The target is a fluoroacetyl-CoA-specific thioesterase-like domain-containing protein from Corynebacterium.

Target sequence: MLTPNDTFTMDYTVAPGHTVGDILPEAAEFTALPDVFTTGCLLAIMEWACIRQLNPHLGEGQISLGVGMTMTHDAPCTTGARLVIECTPTQVTEKFVTWEVEVRAADTAVVMGRGTHTRAIVAREKFSAAVNRAAPELGGEQLRNP

Starting minibinder: GIDYVGEFGNIPELSRLLRRFMVDYMKKNAKNPSKELDDGMIDLLLANISLDRDVVNEAARKHPKLIEALREFAKQ

Here is the predicted structure of the unmutated complex.
Amino acid sequence: MLTPNDTFTMDYTVAPGHTVGDILPEAAEFTALPDVFTTGCLLAIMEWACIRQLNPHLGEGQISLGVGMTMTHDAPCTTGARLVIECTPTQVTEKFVTWEVEVRAADTAVVMGRGTHTRAIVAREKFSAAVNRAAPELGGEQLRNP
Amino acid sequence: GIDYVGEFGNIPELSRLLRRFMVDYMKKNAKNPSKELDDGMIDLLLANISLDRDVVNEAARKHPKLIEALREFAKQ
């Protein structure tokens, strides 16, 4: 089980595919904007750090699911910016973890964003079965990697 | 039996309520968690993901303490 207040740190460099102009190339409203690091990818790297910290503590056949996220996008940056993500578990139970997450520029410590994230720990097989049961109703395909 | 899905509107509404409850529960109860509530929240989360009304109602029926907590939370 994760130890509360044990901060995990992850490095990340903004990639060309992770800016507003590249994330949804079919969306003219996005491609018309100045080509900064997208809010969607900021959320993704915050989630990624939490998953990376949690994964070594999961039992066989377990995964985690995001069930809640709050965030602010506090400063813009562009391709090539070196970022640091810090995630700190603040509440931990057998089945749930909640983190505080901060992303900042590596060299200047300017904060790019802050938020909270909650993950539920579930059996992979049960989750995959539930998703596959719902997929036809939603018009989607069965999972490729259940 | 009781139609728990209908009580909370529909499966998407119940799923949204449950996720909000999970976040609030963690803020308030992580230092003294309830295994019964934790187990119930996981079961209902997975049931809601299935979008199967019978599966959701069965999960809800199995976890009356969670349902009572969700009813109270929904009043806020």
């Amino acid at each position: 089980m994760l130890t509360p207040n044990d901060t995990f740190t992850m490095d990340y460099t903004v990639a060309p595919g992770h800016t507003v102009g590249d994330i949804l190339p079919e969306a003219a409203e996005f491609t018309a904007l100045p080509d900064v690091f997208t809010t969607g990818c900021l959320l993704a790297i915050m989630e990624w750090a939490c998953i990376r910290q949690l994964n070594p503590h999961l039992g066989e056949g377990q995964i985690s699911l995001g069930v809640g996220m709050t965030m602010t996008h506090d400063a813009p940056c562009t391709t090539g910016a070196r970022l640091v993500i810090e995630c700190t578990p603040t509440q931990v139970t057998e089945k749930f973890v909640t983190w505080e997450v901060e992303v900042r520029a590596a060299d200047t410590a300017v904060v790019m964003g802050r938020g909270t994230h909650t993950r539920a720990i579930v059996a992979r097989e049960k989750f995959s079965a539930a998703v596959n049961r719902a997929a036809p109703e939603l018009g989607g395909e069965q999972l490729r990697n259940p | 039996g009781i139609d728990y899905v209908g009580e909370f509107g529909n499966i998407p509404e119940l799923s949204r309520l449950l996720r909000r409850f999970m976040v609030d529960y963690m803020k308030k109860n992580a230092k003294n968690p309830s295994k019964e509530l934790d187990d119930g929240m996981i079961d209902l989360l997975l049931a809601n993901i299935s979008l199967d009304r019978d599966v959701v109602n069965e999960a809800a029926r199995k976890h009356p303490k969670l349902i009572e907590a969700l009813r109270e939370f929904a009043k806020q």

However plausible they look, all the structures and binding effects here are computed, and none is measured.

The first candidate changes the binder's arginine 19 to histidine, alanine 30 to aspartate and leucine 46 to phenylalanine. If these go ahead, the starting design, our initial reference, is predicted to remain by far the better binder. No reliable pose emerges. Leu46 sits against target Val122, Lys126 and Phe127, where a ring might not fit, though any of the changes could be responsible.

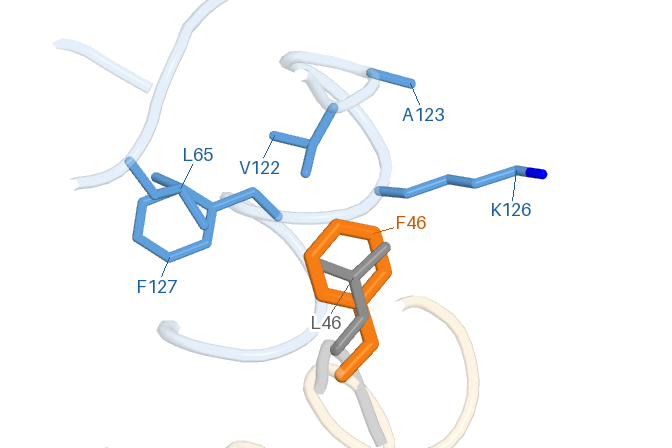
Leucine 46 to phenylalanine near target Val122, Lys126 and Phe127, with the old side chain gray, the new one orange and target residues blue. Only one of the repeated predictions is pictured each time, with dashes for its possible hydrogen bonds; some don't hold up in repeat predictions, and the text doesn't count them.

With methionine 22 to valine, proline 33 to arginine and leucine 45 to isoleucine, predicted affinity stays about where it was. Val22 still meets target Val67 and Phe96, Ile45 shifts from Val67 to Phe96, and Arg33 adds a hydrogen bond to target Gln91. The hydrophobic contacts look rearranged more than improved, and the reference stands.

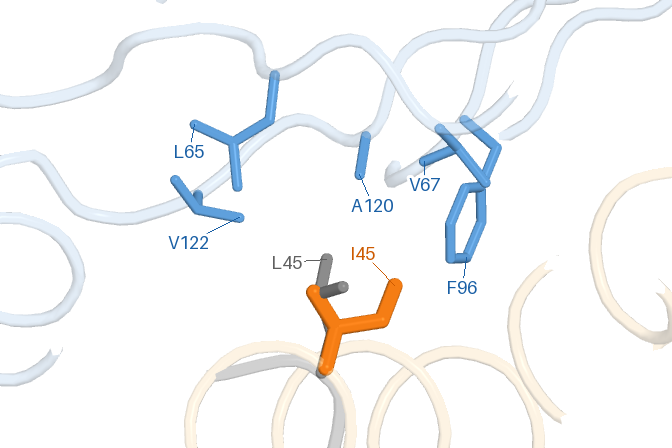
Leucine 45 to isoleucine near target Val67 and Phe96.

Our model suggests that methionine 26 to valine, with lysine 27 to glutamate, enhances recognition of the target. Both lie in the binder's second helix. Met26 spreads over target Gln91, Val92, Thr93, Phe96 and Val97, whereas Val26 touches only Phe96, and neighboring Val23 now reaches target Thr118. Position 27 only grazes Gln91 either way. A smaller side chain may let the helix settle better, but neither change is tested alone. This becomes the reference.

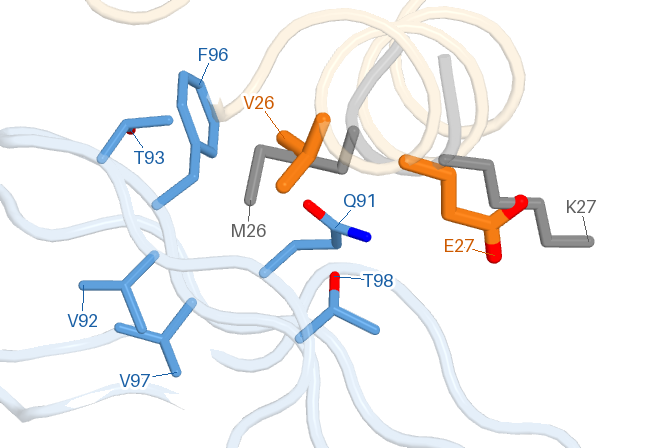
Methionine 26 to valine and lysine 27 to glutamate near target Gln91, Thr93 and Phe96.

According to the prediction, isoleucine 42 to glutamate, serine 50 to isoleucine and aspartate 52 to tryptophan make the binder much worse at holding the target. Glu42, in the third helix, pairs with target Lys95 but leaves Phe96, while Trp52 gives up the salt bridge to target Arg133. The new ion pair apparently cannot cover those losses.

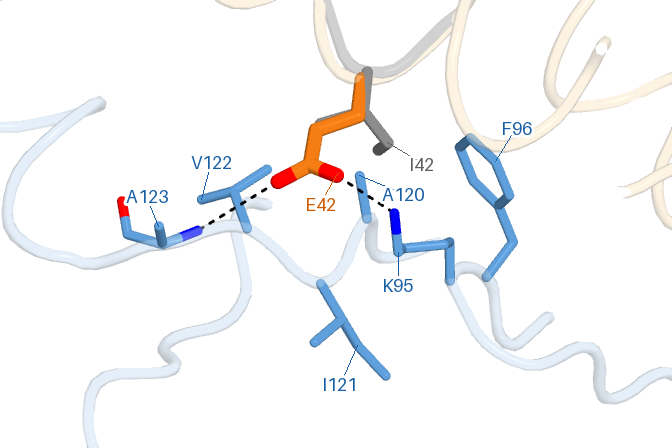
Isoleucine 42 to glutamate near target Lys95, Phe96 and Val122.

If methionine 22 goes to serine, methionine 41 to alanine and isoleucine 42 to lysine, the reference is expected to bind far better than the candidate. Ser22 loses target Val67, and Lys42 loses Phe96 while placing a positive charge beside target Lys95. Ala41 still touches Phe96, but the ring's hydrophobic cover is probably too thin.

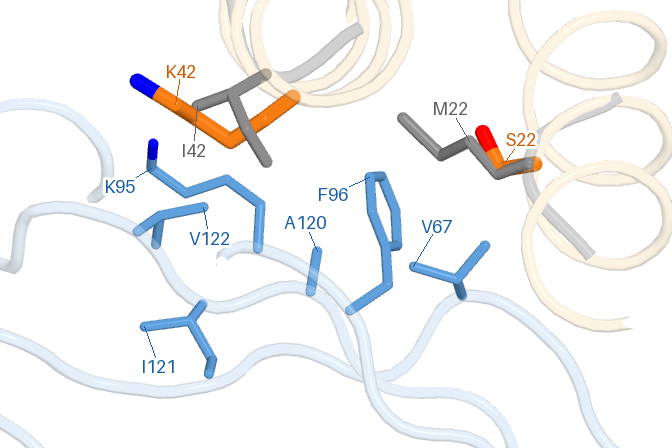
Isoleucine 42 to lysine and methionine 22 to serine near target Val67, Lys95 and Phe96.

With valine 23 to glutamate and alanine 30 to aspartate, computed affinity falls. Asp30, in a loop, still rests on target Gln91, but Glu23 abandons target Thr118. Losing that small nonpolar contact may contribute.

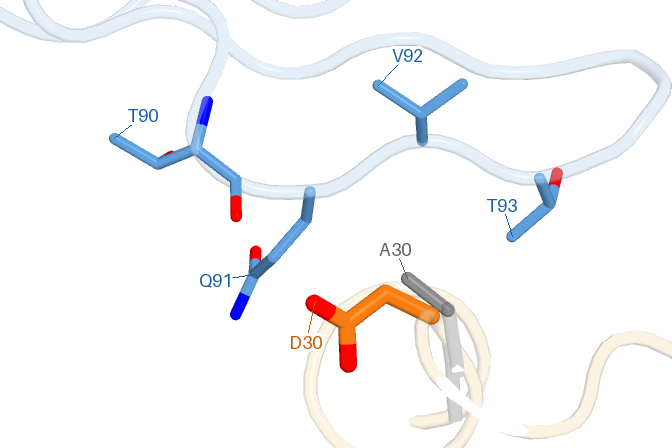
Alanine 30 to aspartate near target Gln91 and Thr93.

Our model suggests that methionine 41 to leucine and leucine 51 to tyrosine hardly affect recognition. Leu41 stays on target Phe96. Tyr51, in the loop after the third helix, keeps target Ala134 and Leu138 and adds Glu137. Both sites seem to accept another large, mostly nonpolar side chain, but the changes are not kept.

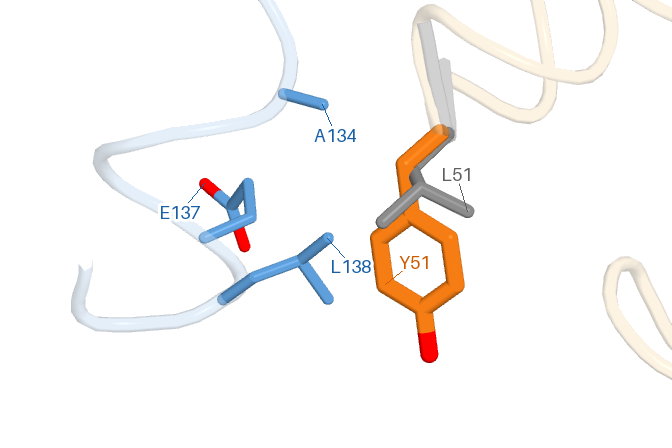
Leucine 51 to tyrosine near target Ala134, Glu137 and Leu138.

According to the prediction, leucine 45 to lysine, leucine 46 to glutamine and aspartate 52 to valine leave the binder far less able to hold the target. The model cannot place it with confidence. Making the leucines polar likely spoils the face that meets target Val67, Val122 and Phe127, and valine cannot pair with Arg133.

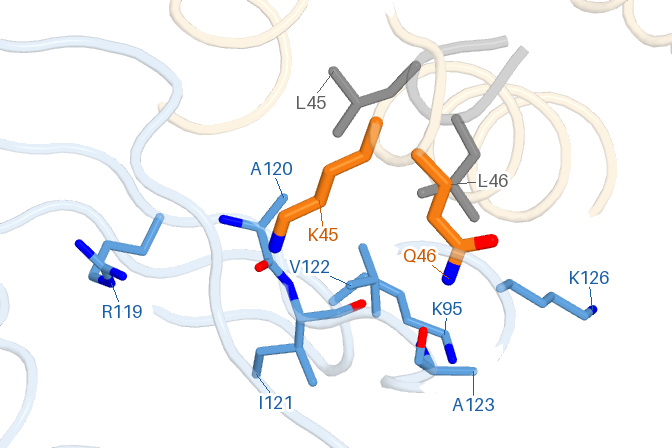
Leucine 46 to glutamine and leucine 45 to lysine, laid onto the reference pose near target Ala120, Val122 and Lys126.

If proline 33 becomes glutamate, aspartate 38 glutamine and methionine 41 phenylalanine, the reference is predicted to stay well ahead. Pro33 and Asp38 only brush the target, whereas Glu33 hydrogen-bonds to the backbone of its Glu94, and Gln38 to Thr93 and the Lys95 backbone. Phe41 remains on target Phe96. Binder Arg19 loses its bond to the target Gly66 backbone, but the contacts do not explain so large a drop.

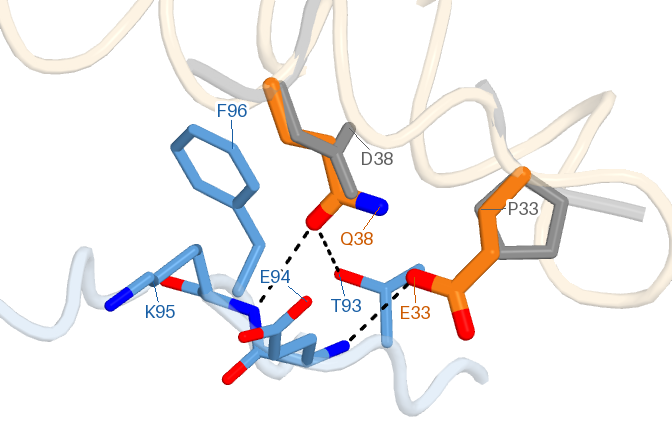
Aspartate 38 to glutamine and proline 33 to glutamate near target Thr93, Glu94 and Lys95.

With glutamate 27 to arginine, aspartate 38 to tyrosine and isoleucine 42 to leucine, modelled affinity drops sharply. Arg27 remains peripheral and Tyr38 settles on target Thr93 and Phe96, but both Leu42 and the unchanged Leu46 lose target Val122. Shape may matter here as much as hydrophobicity.

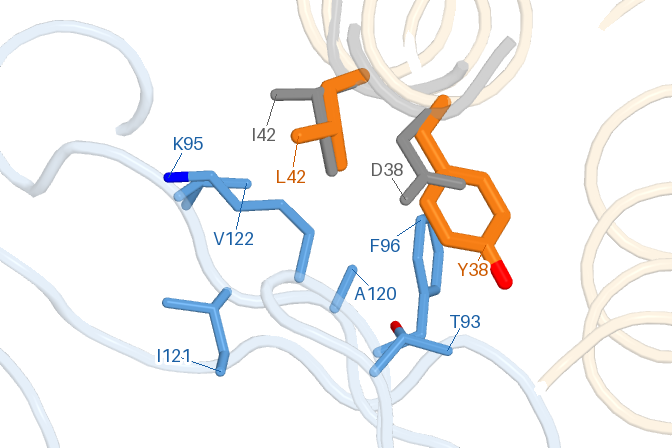
Isoleucine 42 to leucine and aspartate 38 to tyrosine near target Thr93, Phe96 and Val122.

Our model suggests that alanine 30 to valine and leucine 51 to lysine greatly hinder recognition. Val30 keeps target Gln91, while Lys51 retains Ala134 but loses Leu138. A charged tip is probably a poor partner for that target leucine, which both leucine and tyrosine reach.

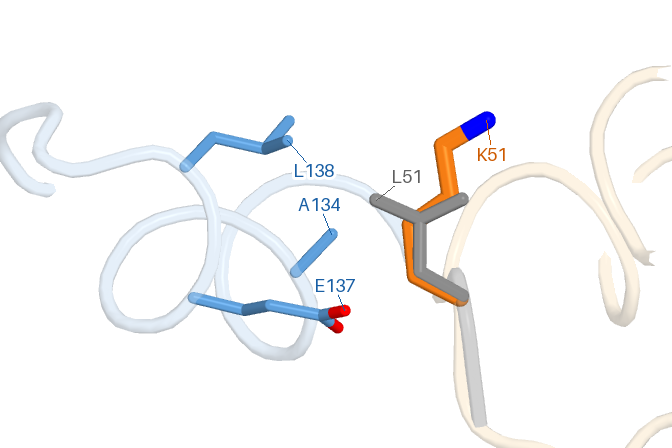
Leucine 51 to lysine near target Ala134, Glu137 and Leu138.

According to the prediction, leucine 45 to tryptophan and leucine 51 to glycine weaken the binder's hold considerably. Trp45 extends beyond target Val67 to Leu65, Ala120 and Val122, but Gly51 has no side chain to offer Ala134 or Leu138. Binder residues 19, 22 and 23 also lose contacts, so the big ring may be displacing the second helix.

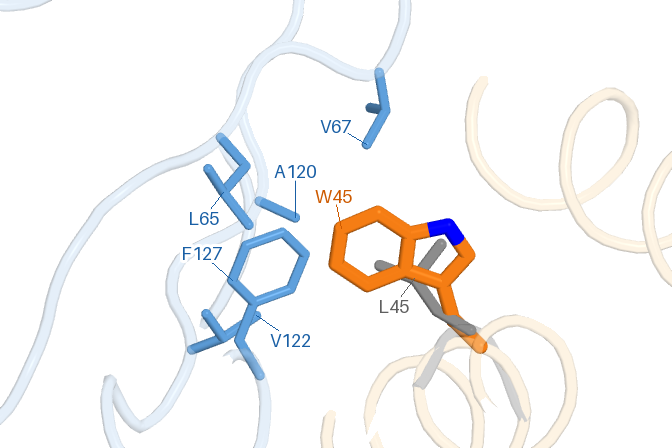
Leucine 45 to tryptophan near target Leu65, Val67, Ala120 and Val122.

If valine 26 goes to proline, glutamate 27 to isoleucine and aspartate 39 to glutamate, the reference is expected to remain much the stronger binder. Pro26 keeps target Phe96, Ile27 leans on Gln91, and Glu39 loses a faint touch on Lys95. These shifts explain little, but proline lacks the backbone NH a helix needs and may distort it.

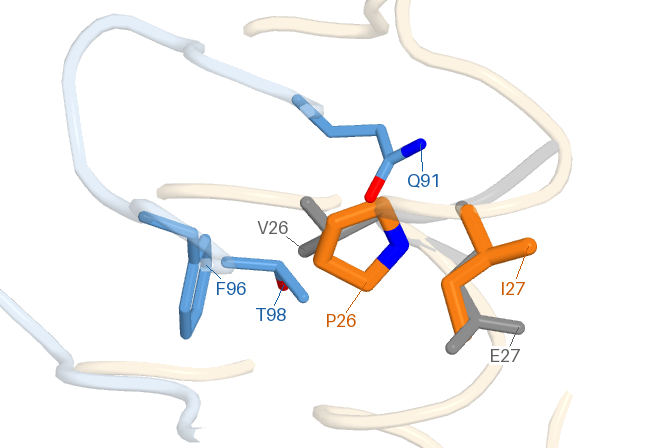
Valine 26 to proline and glutamate 27 to isoleucine near target Gln91 and Phe96.

With valine 26 to tyrosine and isoleucine 42 to serine, predicted affinity declines. Tyr26 adds target Gln91 to its Phe96 contact, but Ser42 falls short of Val122. Binder Met22 and Val23 also lose target Val67 and Thr118, perhaps because the bulkier residue at 26 shifts their helix.

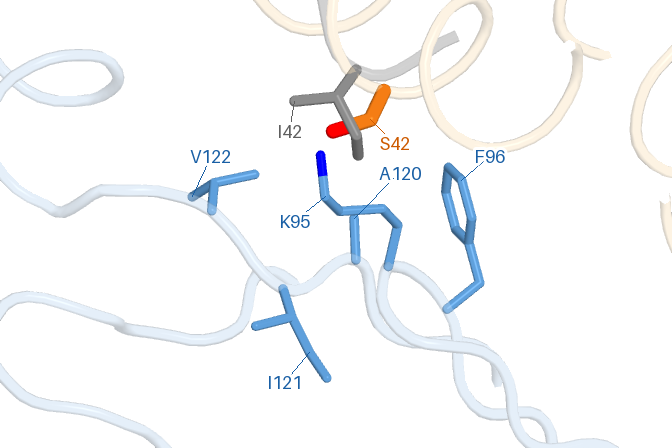
Isoleucine 42 to serine near target Lys95, Phe96 and Val122.

Our model suggests that isoleucine 42 to aspartate, serine 50 to aspartate and leucine 51 to tryptophan severely impair recognition. There is no dependable pose to inspect. Burying a short acid between target Phe96 and Val122 would be costly, although the other changes may share the blame.

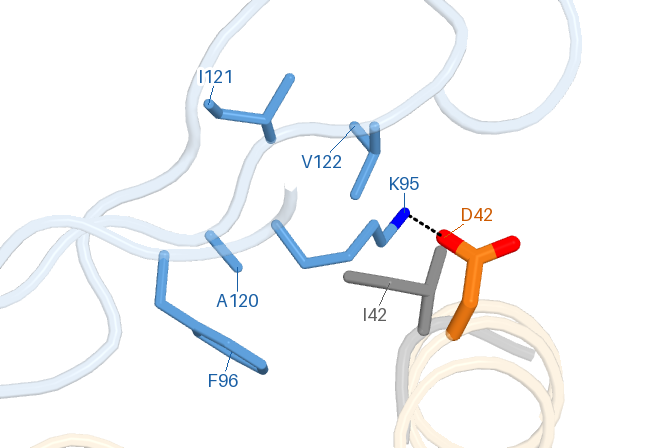
Isoleucine 42 to aspartate near target Lys95, Phe96 and Val122.

According to the prediction, leucine 46 to glutamate, serine 50 to leucine and aspartate 52 to serine make the binder's grip much poorer. Glu46 forms a salt bridge with target Lys126 but leaves Val122 and Phe127. Leu50 meets target Ala130 and Arg133 just as serine does, and Ser52 lets go of Arg133. Again, a new ion pair seems a poor exchange.

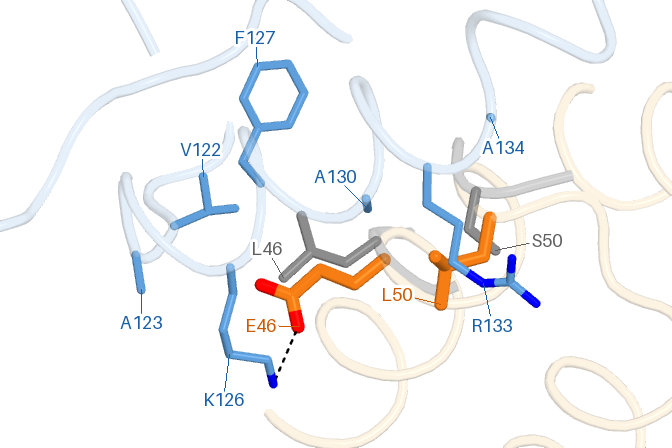
Leucine 46 to glutamate and serine 50 to leucine near target Val122, Lys126, Phe127 and Arg133.

If valine 23 becomes histidine, leucine 46 threonine and serine 50 tyrosine, the reference is predicted to win by a wide margin. His23 trades target Thr118 for a hydrogen bond to the Val67 backbone, and Tyr50 finds no new partner. Thr46 retains only target Lys126, probably being too short for Val122 and Phe127.

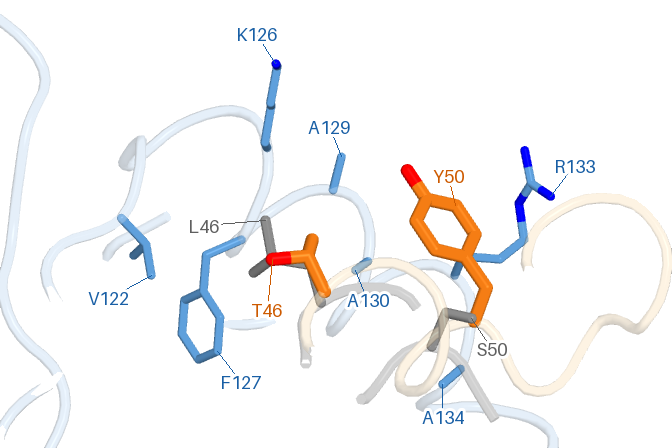
Serine 50 to tyrosine and leucine 46 to threonine near target Lys126, Phe127, Ala130 and Arg133.

With valine 23 to isoleucine, aspartate 38 to glutamate and lysine 75 to arginine, predicted affinity rises. Ile23 keeps target Thr118, and position 75 has no steady target contact before or after. Where Asp38 only skims the surface, the longer Glu38 hydrogen-bonds to target Thr93 and the Lys95 backbone and lies against Lys95 and Phe96. Binder Tyr25 also gains target Phe96. Glutamate's reach and its charge near Lys95 may help, but the changes share the credit, and glutamine makes similar bonds in a candidate that fares poorly. This becomes the reference.

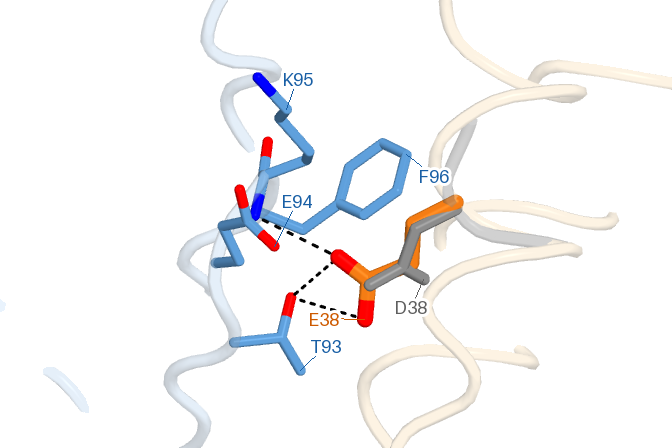
Aspartate 38 to glutamate near target Thr93, Lys95 and Phe96.

That last candidate is the best overall, carrying Ile23, Val26, Glu27, Glu38 and Arg75. Its modelled interface is confident, and it is predicted to bind far better than the starting design.

Final sequence: GIDYVGEFGNIPELSRLLRRFMIDYVEKNAKNPSKELEDGMIDLLLANISLDRDVVNEAARKHPKLIEALREFARQ

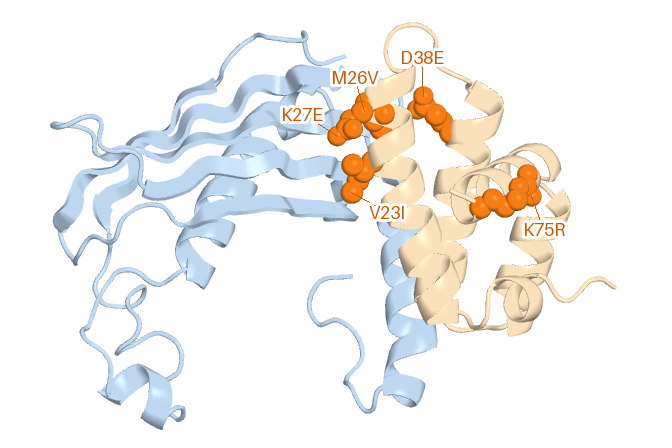
The final complex, with the target pale blue, the binder pale orange and side chains that differ from the start as orange spheres.

For this target, the predictions favor a hydrophobic face with well-placed polar edges. Binder Met22, Tyr25, Val26, Met41 and Ile42 surround target Phe96, with a compact residue preferred at 26 and a branched nonpolar one at 23 for target Thr118. Binder Ile42, Leu46 and Ile49 cover the patch around target Val122 and Phe127, and position 51 suits leucine or tyrosine against target Ala134 and Leu138. At the edges, the favored pairs are binder Arg19 with the target Gly66 backbone, binder Glu38 with target Thr93 and Lys95, and binder Asp52 with target Arg133.

Because the changes come in groups, the cautions are inferences. The predictions disfavor replacing binder Ile42 or Leu46, even to gain a salt bridge, as well as lysine or glycine at 51, proline in the second helix and loss of the acid at 52. Extra contacts alone do not reliably improve predicted binding, especially when they cost coverage of the target's hydrophobic surface.